Q: What is the target, and where does the binder sit?

A: It is a copper chaperone from Xanthomonadaceae, possibly just one domain of the protein. An antibody Fv covers a helix, the loop after it, and neighbouring strand, loop and helix surfaces. All structures and binding effects here come from modelling, and none is an experimental result.

Q: These are the sequences, numbered sequentially along each chain.

Target: MRFLIRTGPAAPDVAALERALQAHDPAALVDLQPGGDAVRLSTWLSEGEIALAMKEAGYPALSSRLERLPSECCGGCGG

Starting design: VH: EVQLVESGGGLVQPGGSLRLSCAASGFTFSNFLMSWVRQAPGKGLEWVSVIRADGSTYYADSVKGRFTISRHNSKNTLYLQMNSLRAEDTAVYYCARFRSPDMVWGQGTTVTVSS VL: DIVMTQSPSFLSASVGDRVTITCRASQGIDKRLAWYQQKPGKAPKLLIYAASRLASGVPSRFSGSGSGTEFTLTISSLQPEDFATYYCQQLATPSSFTFGQGTKLEIK

Which target residues make up the site?

A: The helix presents E18, R19, Q22, A23 and H24, followed by loop residues D25, P26 and A27. Nearby lie L29, W44, E49 and E56. Below, antibody residues are marked heavy or light, and the rest belong to the target. The template is the best design so far.

Q: The first trial combines heavy A53→R and S100→H. What happens?

A: Predicted binding is improved, and both substitutions enter the template. Heavy A53 only grazes target H24, whereas arginine lies against it, hydrogen-bonds to it and forms a salt bridge with E56. Heavy H100 keeps the serine's hydrogen bond to the P26 backbone and adds packing there. Either change could be responsible.

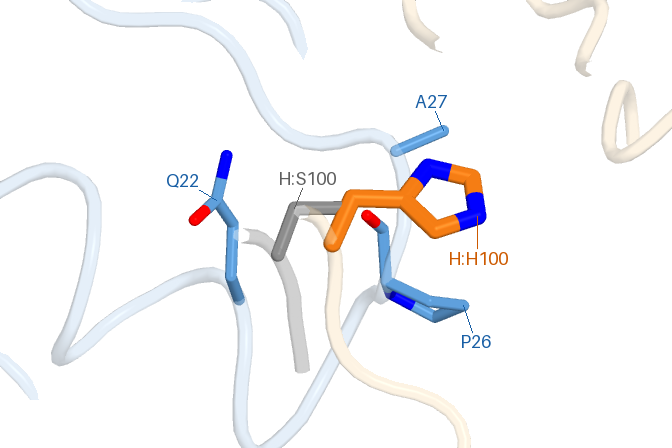
Heavy S100→H near target Q22, P26 and A27, with the old side chain gray, the new one orange and target residues blue. Dashes in these pictures mark polar contacts in a single prediction; only those that persist from model to model count as bonds in the text.

Q: What about light R32→L with T93→H?

A: The pair comes out far behind in the prediction, with no reliable placement on the target. Light R32 forms a salt bridge with D25 and rests on A27 and W44, while light T93 merely brushes W44. Losing the charge pair is the likelier cause, though the substitutions are not separated.

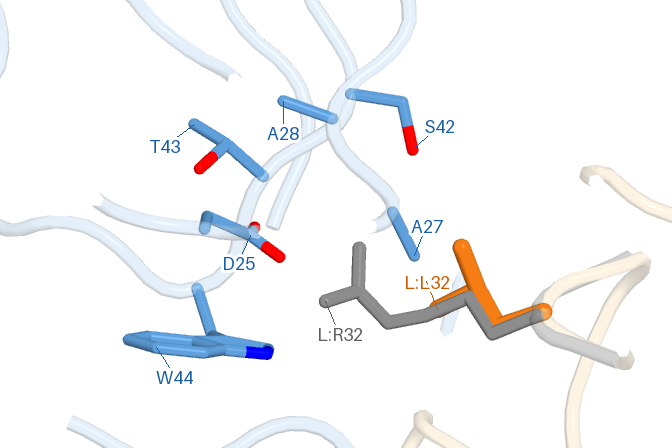
Light R32→L, laid onto the template's pose, near target D25, A27 and W44.

Q: And light R32→Q alone?

A: Predicted binding is reduced. Glutamine still touches A27 but loses the D25 salt bridge and the W44 contact. New contacts elsewhere, including a hydrogen bond from light D30 to target S42, do not compensate. Polarity without positive charge seems insufficient here.

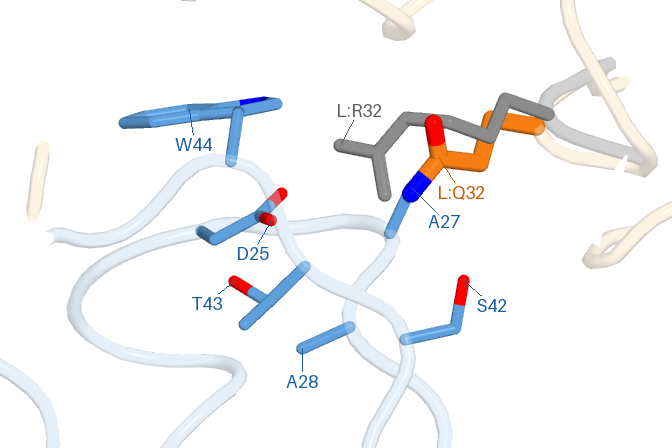
Light R32→Q near target D25, A27 and W44.

Q: How does heavy R52→D fare?

A: It falls far behind, and the model cannot settle on a pose. The arginine lies against target W44 and pairs with E49. Aspartate is much shorter and would bring negative charge toward E49, which already has heavy D54 nearby, so repulsion probably compounds the loss.

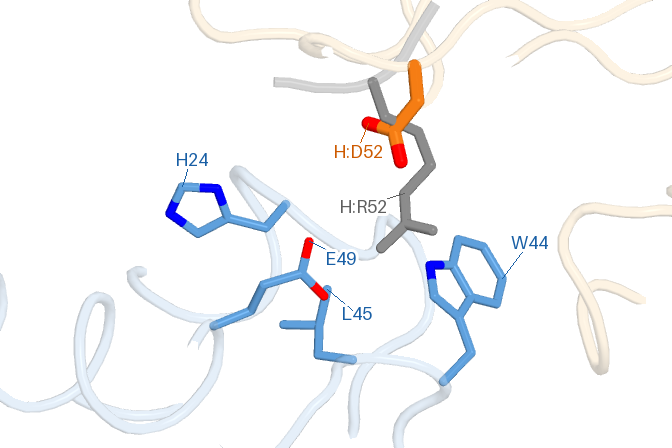
Heavy R52→D near target W44 and E49.

Q: What do heavy N31→D and L33→Y do together?

A: They reduce predicted binding. Heavy position 31 is marginal with either residue. Heavy L33 touches W44 and makes a backbone-to-backbone hydrogen bond with A23; tyrosine trades these for packing against H24 and P26 and a bond to the H24 backbone. Heavy F32 also loses A23, and heavy R52 loses W44, suggesting that the larger ring may displace its neighbours.

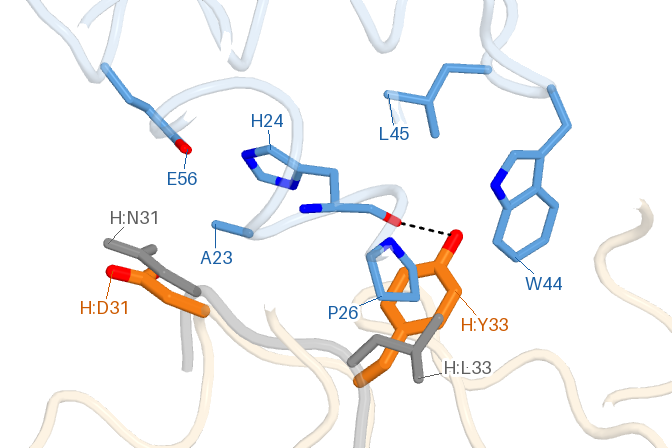
Heavy L33→Y and N31→D near target A23, H24, P26 and W44.

Q: And heavy L33→S?

A: This comes out behind in the prediction, without a dependable pose. Serine could in principle keep the backbone bond to A23, but it lacks leucine's nonpolar surface for W44. A medium-sized hydrophobic side chain may help hold that backbone in place.

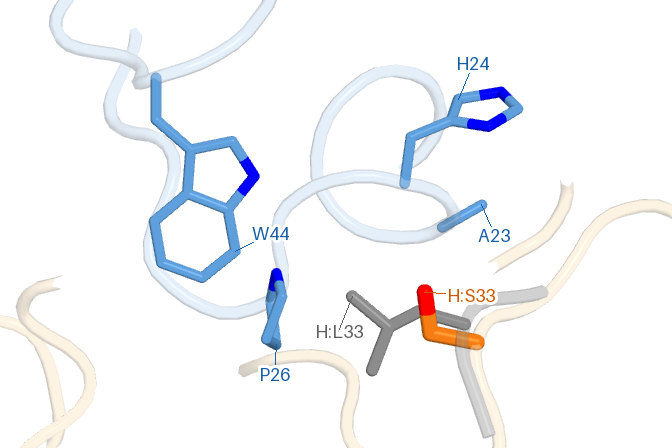
Heavy L33→S near target A23 and W44.

Q: What follows from light R53→F with P94→V?

A: Predicted binding drops. Light R53 forms a salt bridge with target E18, and phenylalanine finds no lasting contact in its place. Valine touches W44 as the proline does. The missing bridge is the visible loss, although removing proline could also loosen its loop.

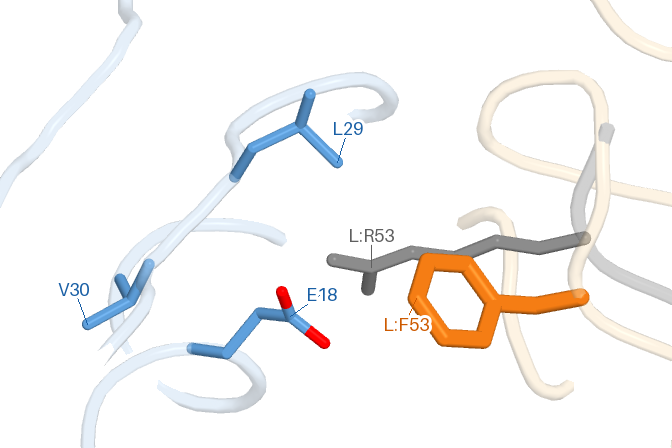
Light R53→F near target E18, L29 and V30.

Q: What is the effect of light T93→R?

A: Predicted binding is essentially unchanged, and the template keeps threonine. Both residues only skim target W44, so the added length and charge appear to find no partner.

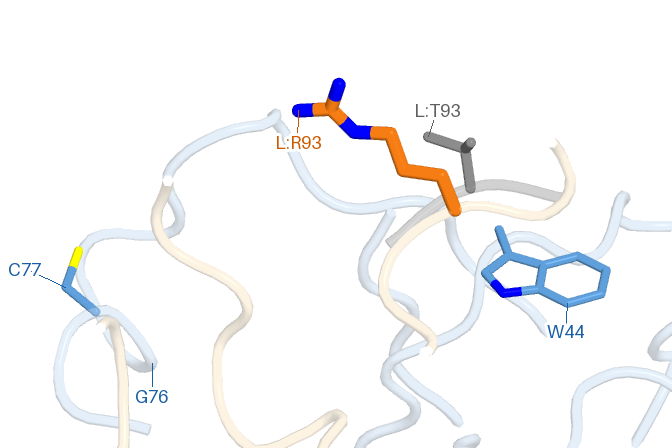
Light T93→R near target W44, G76 and C77.

Q: How about heavy R52→P?

A: It comes out behind in the prediction. Proline makes no persistent target contact, giving up both W44 and the E49 salt bridge. The setback is smaller than with aspartate, consistent with an extra penalty for negative charge.

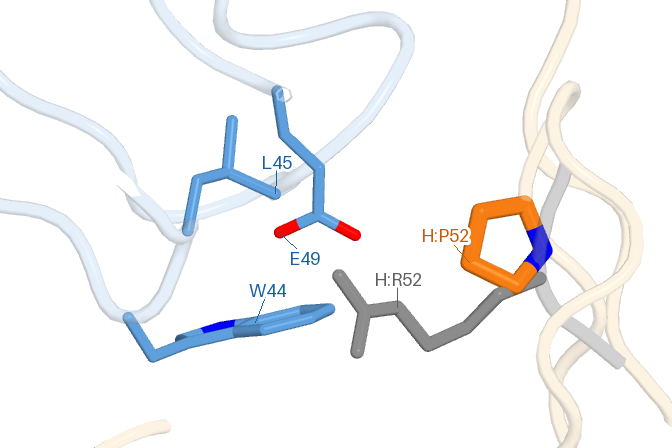
Heavy R52→P near target W44, L45 and E49.

Q: What happens with heavy F98→L and P101→L?

A: The pair comes out ahead in the prediction and joins the template. Heavy L98 keeps the phenylalanine's contact with P26. Heavy P101 hardly reaches Q22, but leucine lies along E18, R19 and Q22, and its backbone hydrogen-bonds to Q22. Heavy H100 also gains a backbone bond to Q22. Closer contact with the helix plausibly explains the gain, though neither substitution is tested alone.

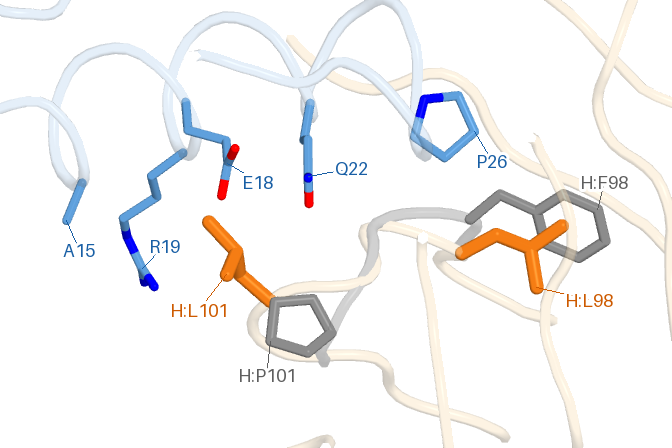
Heavy P101→L and F98→L near target E18, R19, Q22 and P26.

Q: And heavy R99→K with L101→V?

A: Predicted binding is sharply reduced. Heavy R99 lies against R19 and Q22 and hydrogen-bonds to the R19 backbone, despite their like charges. Neither lysine nor valine keeps a stable target contact, and heavy F32 and L33 lose hold of A23 while heavy R53 loses its E56 bridge. Preserving charge and hydrophobicity is apparently not enough; shape and reach seem to matter at one or both positions.

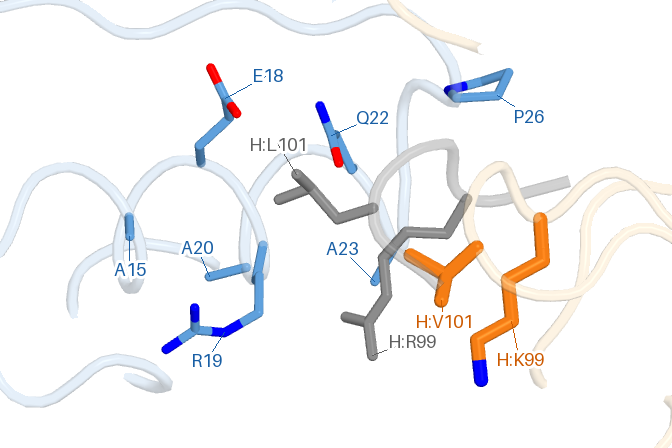
Heavy R99→K and L101→V near target E18, R19, Q22 and A23.

Q: What does heavy R53→N do?

A: It leaves predicted binding about level, and arginine stays. Asparagine still touches and hydrogen-bonds to H24 but loses target L52 and the E56 salt bridge. That bridge therefore looks dispensable when the H24 interaction survives.

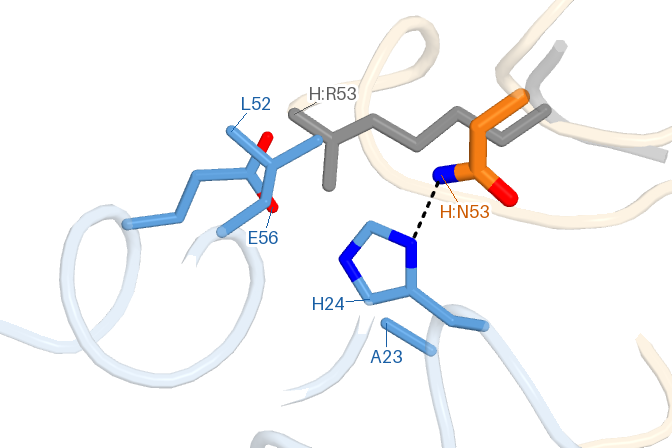
Heavy R53→N near target H24, L52 and E56.

Q: What about heavy R99→S with light R32→T?

A: This lands far behind, with no trustworthy pose predicted. Small neutral residues replace one arginine that contacts R19 and Q22 and another that pairs with D25. Weakening two parts of the interface at once probably explains the drop, but each one's share is unknown.

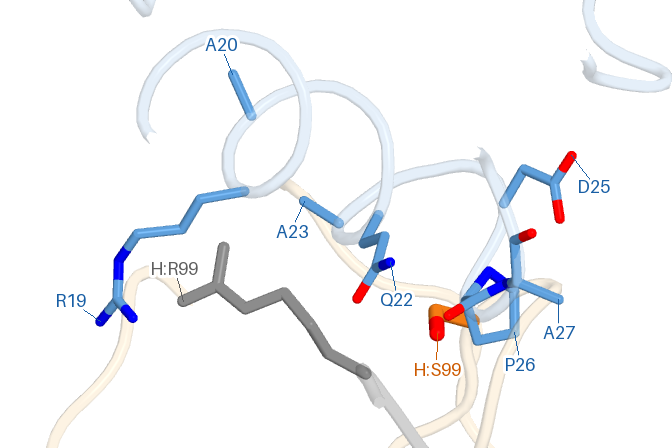
Heavy R99→S, laid onto the template's pose, near target R19, Q22 and A23.

Q: And heavy R52→L?

A: Predicted binding is reduced. Leucine holds neither W44 nor E49, and heavy L33 loses W44 and its A23 bond; new contacts elsewhere do not make up for this. Together with aspartate and proline, it suggests a need for arginine's reach and positive charge.

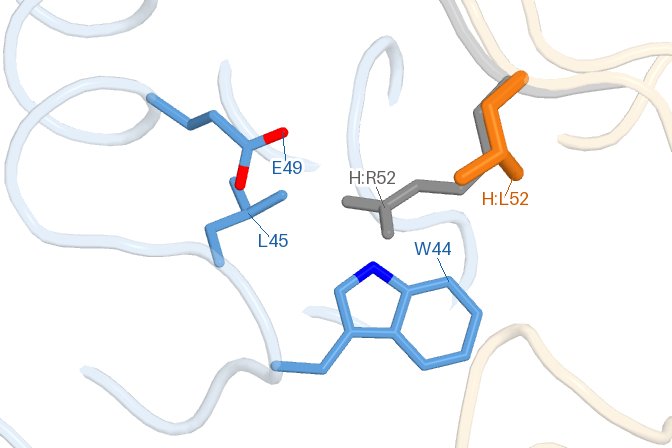
Heavy R52→L near target W44, L45 and E49.

Q: How does heavy L98→V compare?

A: It trails the template in the prediction. Valine still touches P26, so the local contacts do not explain the result. Elsewhere, heavy L33 loses W44 and heavy D102 loses a salt bridge with R19, hinting that the shorter, branched side chain shifts the surrounding loops.

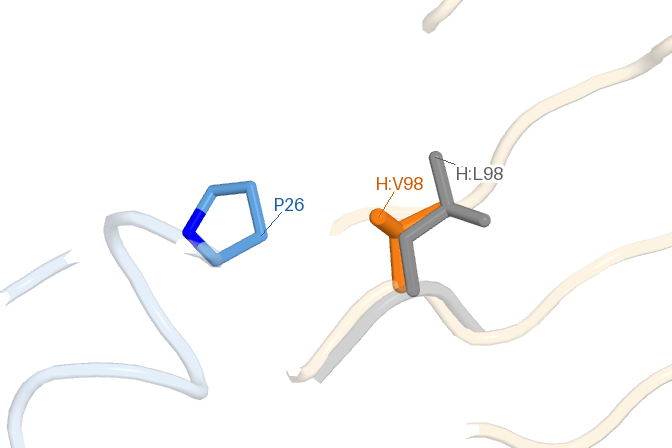
Heavy L98→V beside target P26.

Q: What comes of heavy H100→A?

A: Predicted binding is weaker. The histidine rests against A27, and its backbone hydrogen-bonds to Q22 and P26. Alanine only brushes those last two, and the heavy D102 bridge to R19 disappears. The ring probably helps seat the backbone where it can bond.

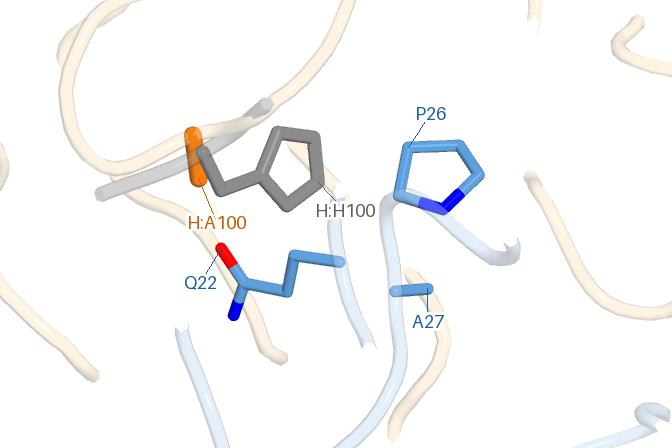
Heavy H100→A near target Q22, P26 and A27.

Q: And heavy R53→M with light A50→L?

A: They come out behind in the prediction. Methionine touches H24 but loses the hydrogen bond, along with target L52 and E56. Light L50 adds A27 to the alanine's L29 contact, while light L91 loses its backbone bond to W44. Since asparagine is tolerated at heavy 53, the missing H24 bond is a better suspect than the salt bridge, but crowding by light L50 is also possible.

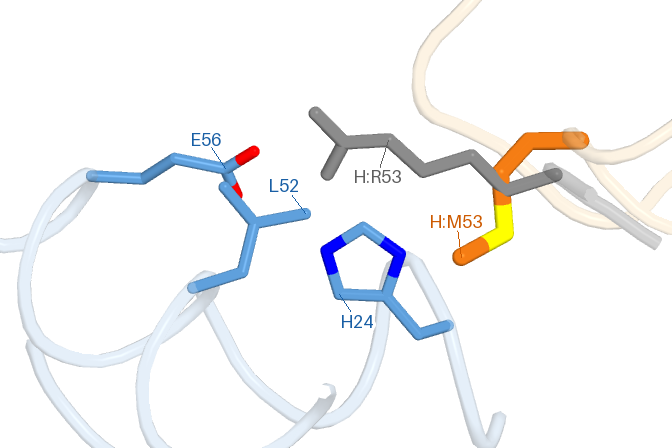
Heavy R53→M near target H24, L52 and E56.

Q: What does light L91→F do?

A: Predicted binding is improved, and the substitution is kept. Phenylalanine preserves the leucine's contacts with P26 and A27 and its backbone hydrogen bond to W44, while heavy H100 gains packing against P26. The broader ring may fill the space around this target loop more snugly.

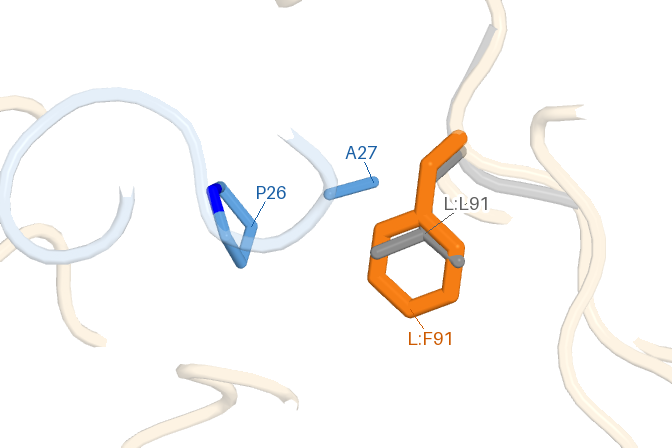
Light L91→F near target P26 and A27.

Q: Which design is best overall?

A: The one carrying heavy A53→R, F98→L, S100→H and P101→L with light L91→F. It comes out far ahead of the start in the prediction, with moderate confidence in the modelled interface.

Final design: VH: EVQLVESGGGLVQPGGSLRLSCAASGFTFSNFLMSWVRQAPGKGLEWVSVIRRDGSTYYADSVKGRFTISRHNSKNTLYLQMNSLRAEDTAVYYCARLRHLDMVWGQGTTVTVSS VL: DIVMTQSPSFLSASVGDRVTITCRASQGIDKRLAWYQQKPGKAPKLLIYAASRLASGVPSRFSGSGSGTEFTLTISSLQPEDFATYYCQQFATPSSFTFGQGTKLEIK

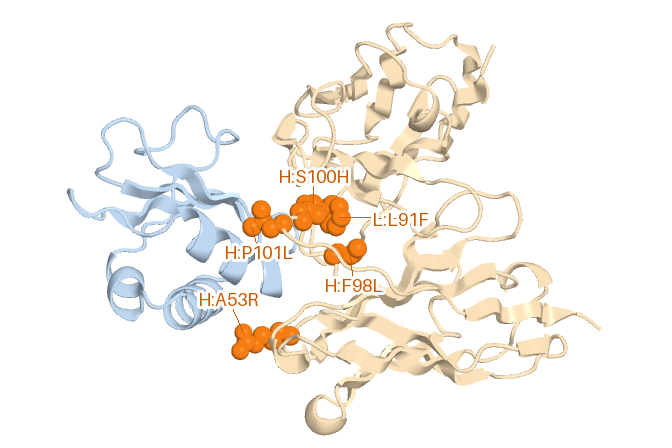
The final complex, with the target pale blue, the binder pale orange and side chains that differ from the start as orange spheres.

Q: What does this target want from a binder?

A: The predictions favor a close-fitting, largely nonpolar centre around target P26, A27 and W44, with leucine at heavy 33 and 98, histidine at heavy 100 and phenylalanine at light 91. Around it, they favor arginines facing acidic residues: heavy R52 for E49, light R32 for D25 and, less certainly, light R53 for E18.

Along the helix, heavy R99 and L101 are preferred, although the evidence comes only from paired substitutions. Heavy 53 seems to need a hydrogen-bonding partner for H24, with arginine or asparagine serving about equally, and light 93 accepts threonine or arginine. The predictions argue against neutralizing the arginines at heavy 52 and light 32, putting negative charge at heavy 52, or shrinking the side chains at heavy 33, 98 and 100.